Side-chain substitutions in a minibinder against a Halothiobacillus zinc-binding domain

A largely helical surface that mixes nonpolar side chains with acids and bases poses a chemical problem: a binder must cover the greasy parts without leaving nearby charges buried and unpaired. The target here, a chemoreceptor zinc-binding domain-containing protein from an unclassified Halothiobacillus, presented such a surface to a 63-residue minibinder. All structures and binding outcomes below came from computation rather than experiment.

Target sequence: MGMLNWLKARLSGDQTSELILKKGEEELHGLNLKEALDAHEAWNTRLKSILAGTSTESIQVSEIAQDCNCHLGKWIYGSGKKSHSSYEEYAILRKTHAEFHLCAGEILMEHQAGNHDVAENLLKSKFRNLSNRIQLDLVRLFTKA

Starting binder: DLKKFEKFMKRIKEFYQFVAKQIEKRTSDPEEKKWQMKQFKRRVKRMKRRAKKRFKKLEKKKQ

A model of the two together, with the target as the first chain:
Amino acid sequence: MGMLNWLKARLSGDQTSELILKKGEEELHGLNLKEALDAHEAWNTRLKSILAGTSTESIQVSEIAQDCNCHLGKWIYGSGKKSHSSYEEYAILRKTHAEFHLCAGEILMEHQAGNHDVAENLLKSKFRNLSNRIQLDLVRLFTKA
Amino acid sequence: DLKKFEKFMKRIKEFYQFVAKQIEKRTSDPEEKKWQMKQFKRRVKRMKRRAKKRFKKLEKKKQ
Repeated sequence: MGMLNWLKARLSGDQTSELILKKGEEELHGLNLKEALDAHEAWNTRLKSILAGTSTESIQVSEIAQDCNCHLGKWIYGSGKKSHSSYEEYAILRKTHAEFHLCAGEILMEHQAGNHDVAENLLKSKFRNLSNRIQLDLVRLFTKA
Repeated sequence: DLKKFEKFMKRIKEFYQFVAKQIEKRTSDPEEKKWQMKQFKRRVKRMKRRAKKRFKKLEKKKQ
């Protein structure tokens, strides 16, 4: 199963598919595709837990809104910038990823202000869309490079 | 109420100032900086519009 088809199944809720990659396809200059996707999903779960009140984590909007502190962000502004900054797919990924973090910050601000219906709506709409786009952009970059 | 609205508007200002500083600090390419600031300004404008709409709705409900 190709990377794009595998991701499409994953995004539709099918967790039974297994991604099988050829040797050399799984890493992009220090970024592992599956690890990056799993870390991204873990990040989404973290935000959802904070909004649901099942997490006691104290987190600042300024921390969440920064796109350079997460796993993918460290690669984007580190070795990925040096090795892949000329790729259109890199530029697209970086832009989508930056918007994702700003959206997360917006959601947290609304939540902390007590605007739970606004935060939930953003989470299910714009945030979900940006999250899916990051994964597609990442797979497209891995396919191109 | 008005107090809650003004507090939220102040937080939006603080968010804007912080993020703008981070873009300036982390981005050396002028075109990239311009694009990031444009996208961020549009988000802040939307946040303000939503807050104003919410406040106006609450003021009508009090009548």

In the starting model, the binder's first helix laid Phe8, Phe15 and Val19 along a stretch of target that included Val61, Leu102, Met109 and Ala113. Its second helix offered arginines to the target's Glu106 and Glu110. Each step made one substitution in the baseline, the best design up to that point.

Following R43K, predicted binding to the target was sharply reduced. The binder's Arg43, in the second helix, had rested against the target's Leu102 and Cys103 and formed a salt bridge with Glu106. The lysine variant could not be placed reliably. Since lysine keeps the charge, the reach and flat guanidinium group of arginine probably mattered.

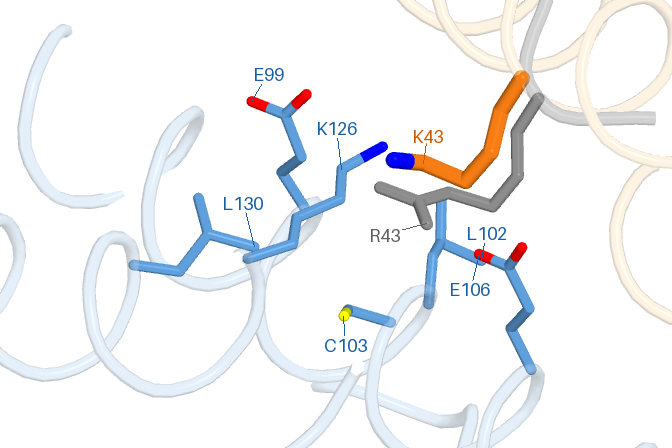
R43K near the target's Leu102, Cys103 and Glu106, with the old side chain gray, the new one orange and target residues blue. Each close-up shows one of several predicted models, with close polar atoms joined by dashes; only those that persist from model to model count as bonds in the text.

Carrying I12T, the binder was greatly impaired in predicted binding. Its Ile12, in the first helix, had only grazed the target's Met109, yet the variant had no dependable pose. Threonine is smaller, more polar and less favorable in a helix, so it may have disturbed the binder's own structure.

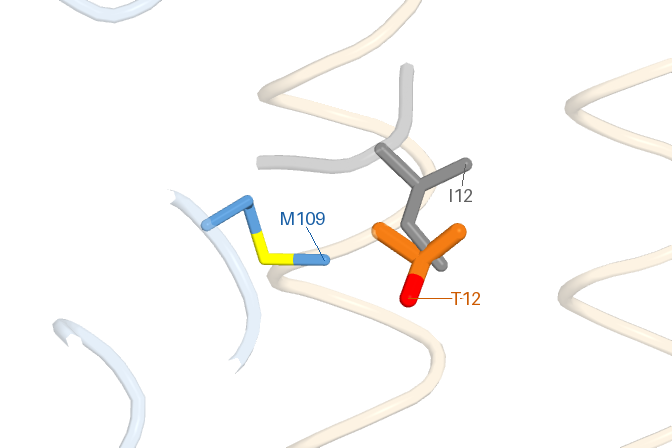
I12T beside the target's Met109.

The I12L variant was predicted to bind much worse. Leucine actually met the target's Met109 more fully, and the binder's Arg46 no longer lay near the like-charged target Lys126. Neither change explains the result, although the failure of two different replacements suggests that isoleucine's particular shape mattered.

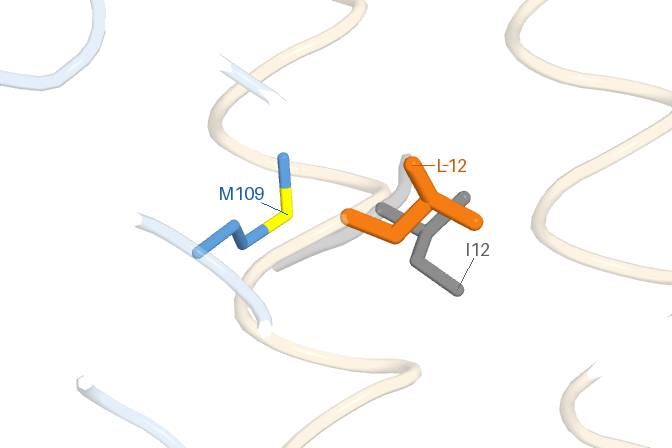
I12L beside the target's Met109.

Due to R26E, the modelled interaction was severely undermined. The binder's Arg26, at the end of the first helix, had leaned on the target's Cys68, and no trustworthy pose emerged with glutamate. Reversing the charge near the target's Asp67 may have introduced repulsion.

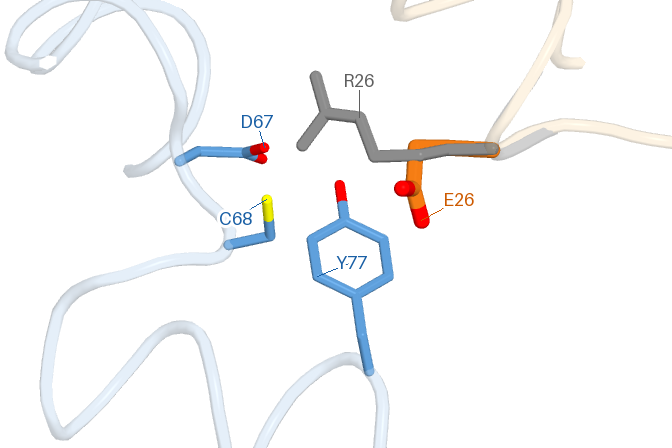
R26E laid onto the earlier pose, near the target's Asp67, Cys68 and Tyr77.

With F8L, the binder was predicted to hold the target more tightly. Its Phe8, early in the first helix, had covered the target's Met109, Glu110 and Ala113, whereas leucine kept only Ala113. The pose shifted, bringing the binder's Ile12 onto Met109 and its Phe15 onto Gly105 and Glu106. Meanwhile the binder's Phe18 left Ser62, its Arg26 left Cys68, and its Glu32 lost a salt bridge to Arg94. The smaller side chain plausibly let the helix settle into a better fit. This variant became the baseline.

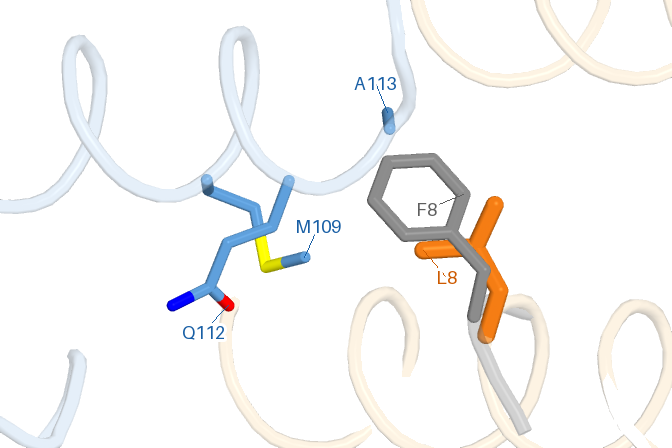
F8L with the old binder laid onto the new pose, near the target's Met109, Gln112 and Ala113.

Following F40Y, computed binding fell steeply. In the shifted pose, the binder's Phe40 in the second helix just brushed the target's Glu106, as did tyrosine. Elsewhere, the binder's Arg26 lost a salt bridge to the target's Asp67, and its Met47 lost a backbone hydrogen bond to Asn115. The added hydroxyl may have nudged the helices out of position.

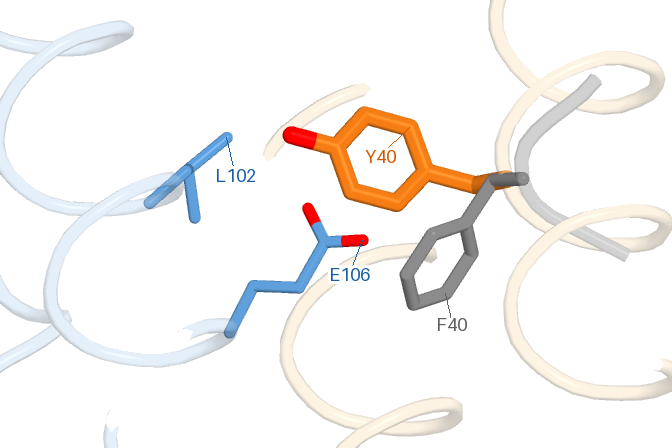
F40Y near the target's Leu102 and Glu106.

Carrying W35E, the binder was improved in predicted binding. Its Trp35, in the second helix, had originally touched the target's Lys95, but in the baseline it made no lasting contact, and neither did glutamate. The contacts therefore offer no explanation, though an acid may have suited this very basic binder better than a bulky ring. The substitution was kept alongside F8L.

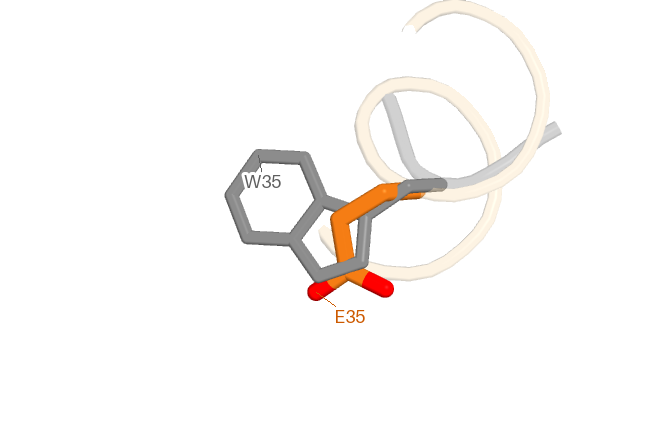
W35E, with no target residue close enough to be drawn.

The Q22A variant was expected to bind far worse. The binder's Gln22, in the first helix, lay against the target's Leu102, and alanine still did, but the binder's Arg26 came away from the target's Ala98. The longer glutamine perhaps helped support this end of the interface.

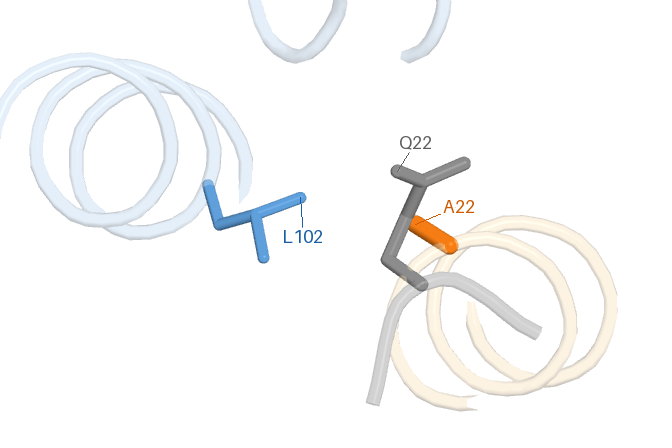
Q22A beside the target's Leu102.

Due to M47R, the predicted interaction was badly weakened. The binder's Met47, in the second helix, had nestled against the target's Met109 and Glu110, with a backbone hydrogen bond to Asn115. The arginine variant found no convincing pose. Even with a glutamate nearby, this spot seemed to suit a flexible nonpolar chain better than a bulky cation.

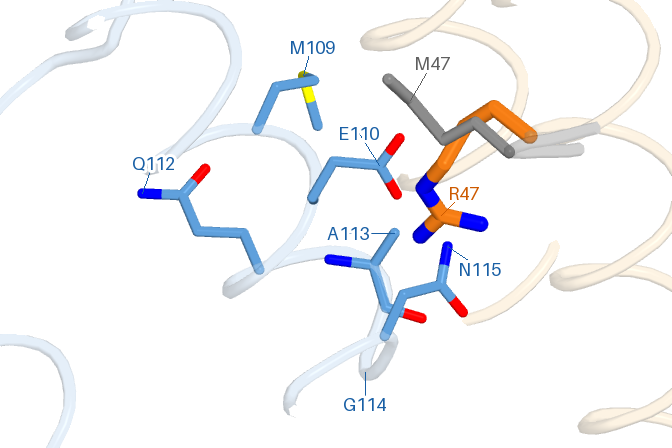
M47R laid onto the earlier pose, near the target's Met109, Glu110 and Asn115.

With T27F, the binder gripped the target more tightly in the model. Its Thr27, in the loop between the helices, had made no stable contact, while phenylalanine reached the target's Lys95 and Glu99. Both charged residues have hydrocarbon stems on which a ring can rest. The binder also gained hydrogen bonds from Arg11 to the target's Gln112 and from Gln22 to Gln66, and its Arg26 settled against Asp67, suggesting that anchoring the loop steadied the first helix. T27F joined F8L and W35E in the baseline.

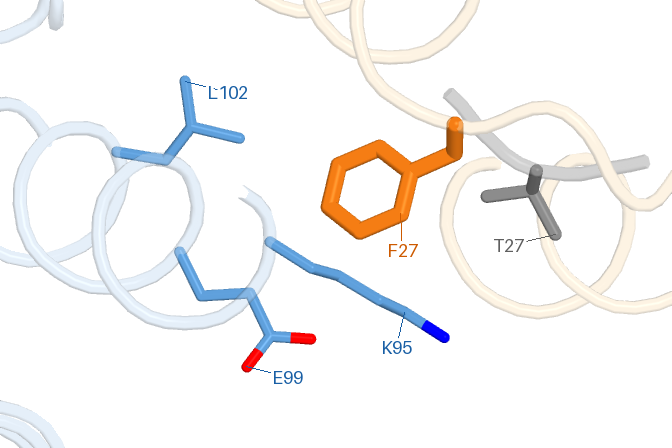
T27F near the target's Lys95, Glu99 and Leu102.

Following I12T on this new baseline, predicted binding was greatly reduced. The binder's Ile12 now sat firmly on the target's Met109, which threonine scarcely reached. The hydrogen bonds from the binder's Gln22 to Gln66 and from its Met47 to Asn115 disappeared, and relief of a like-charge approach between its Arg26 and the target's Arg94 did not compensate. Isoleucine again appeared to supply a fit that was hard to replace.

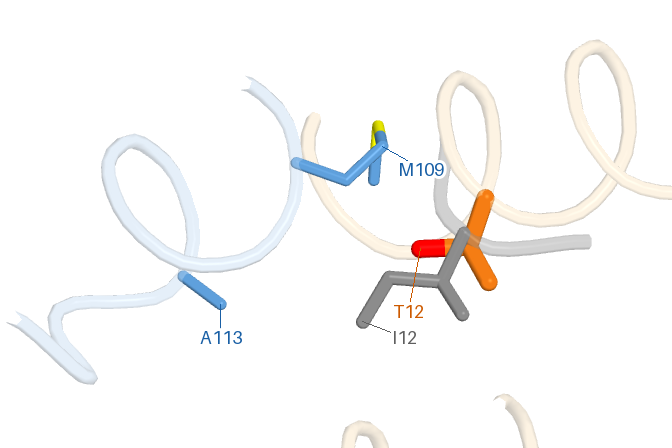
I12T near the target's Met109 and Ala113.

Carrying F15W, the binder was impaired in computed binding. Its Phe15, midway along the first helix, lay among the target's Val61, Gly105, Glu106 and Met109. Tryptophan kept these and added Ala65, but the binder's Ile12 left Met109, its Val19 left Leu102, and its Gln22 lost the bond to Gln66. The larger ring probably propped the helix away from the surface.

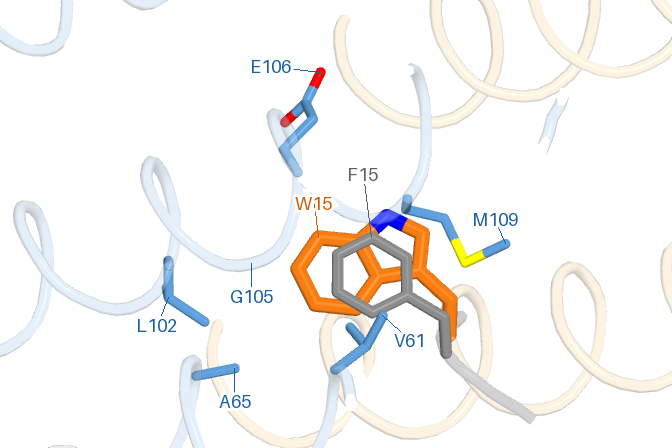
F15W among the target's Val61, Ala65, Gly105, Glu106 and Met109.

The F27Y variant was predicted to bind worse. In the binder's loop, tyrosine traded phenylalanine's packing against the target's Lys95 and Glu99 for a hydrogen bond to Glu99. The binder's Phe18 picked up Leu102, but its Arg26 moved from Asp67 toward Glu99, breaking the Asp67 salt bridge, and its Gln22 released Gln66. The new bond apparently did not repay what it displaced.

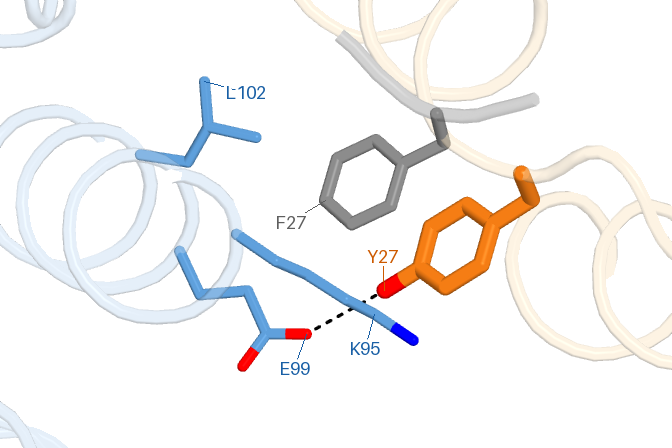
F27Y near the target's Lys95, Glu99 and Leu102.

The modelled interaction was essentially undisturbed by R54K. The binder's Arg54, late in the second helix, had hydrogen-bonded to the target's Asn115 and to the backbone of Ala113 and Gly114. Lysine kept only the packing against Gly114. Those bonds may have been worth little at an edge where water competes for them. The baseline retained arginine.

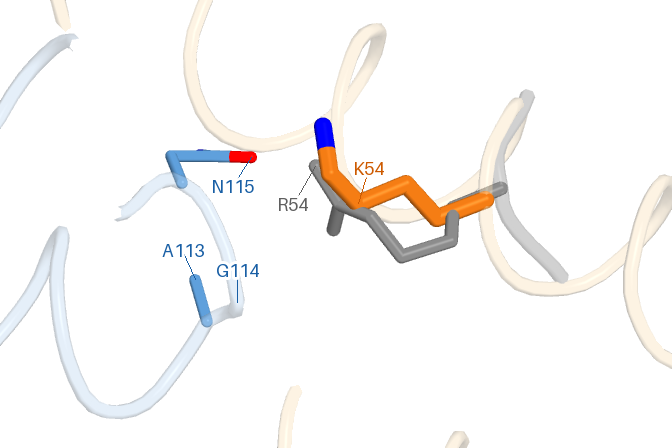
R54K near the target's Ala113, Gly114 and Asn115.

With R50E, the binder was expected to hold the target about as well as the baseline did. Its Arg50, in the second helix, no longer had its original salt bridges and instead lay against the target's Asn115 and Val118. Glutamate merely skimmed Asn115. The binder's Gln36 gained a hydrogen bond to Glu99, while its Arg54 lost one to the Gly114 backbone. Charge seemed unimportant at position 50 in this pose, and the substitution was not kept.

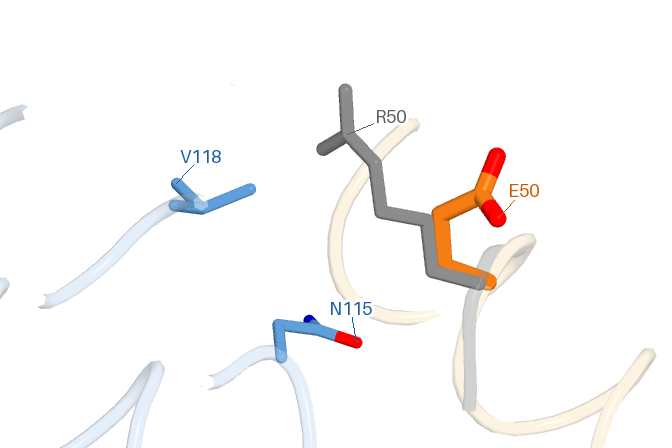
R50E near the target's Asn115 and Val118.

Following E32I, predicted binding dropped sharply. The binder's Glu32, early in the second helix, had formed a salt bridge with the target's Lys95, despite lying near Glu99. Isoleucine made only glancing contact with Lys95, the binder's Gln22 lost its bond to Gln66, and its Arg26 drew away from Arg94. The salt bridge evidently outweighed the neighboring repulsion, as far as this one replacement can show.

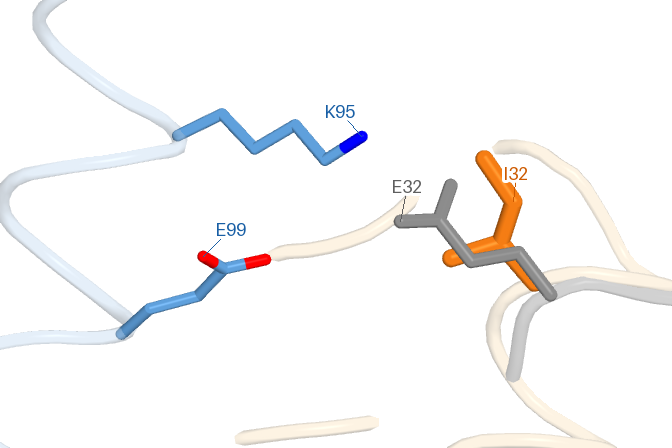
E32I near the target's Lys95 and Glu99.

The best design overall combined F8L, T27F and W35E. It was predicted to bind far better than the starting design, with a confidently modelled interface.

Final binder: DLKKFEKLMKRIKEFYQFVAKQIEKRFSDPEEKKEQMKQFKRRVKRMKRRAKKRFKKLEKKKQ

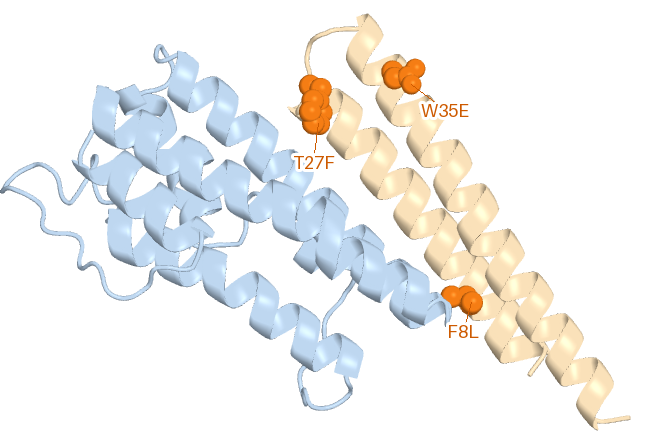
The final complex, with the target pale blue, the binder pale orange and side chains that differ from the start as orange spheres.

For this target, the predictions favor a closely fitted nonpolar face: leucine at binder position 8 against the target's Ala113, Ile12 and Met47 around Met109, Phe15 between Val61 and Met109, and Val19 on Leu102. They also favor phenylalanine at position 27, over the target's Lys95 and Glu99. Around this face, they favor the binder's Arg26 paired with Asp67, Glu32 with Lys95, Arg43 with Glu106, and Gln22 bonded to Gln66. Away from direct contact, glutamate is preferred to tryptophan at 35, while positions 50 and 54 tolerated the replacements tried.

The predictions argue against larger rings at binder positions 8 and 15, added hydroxyls at 27 and 40, arginine at 47, shortening Gln22, or removing the charge partners at 26 and 32. Even the mild-looking swaps to leucine at 12 and lysine at 43 were heavily disfavored, so a side chain's shape, and its effect on neighboring contacts, deserve as much attention as its chemical class.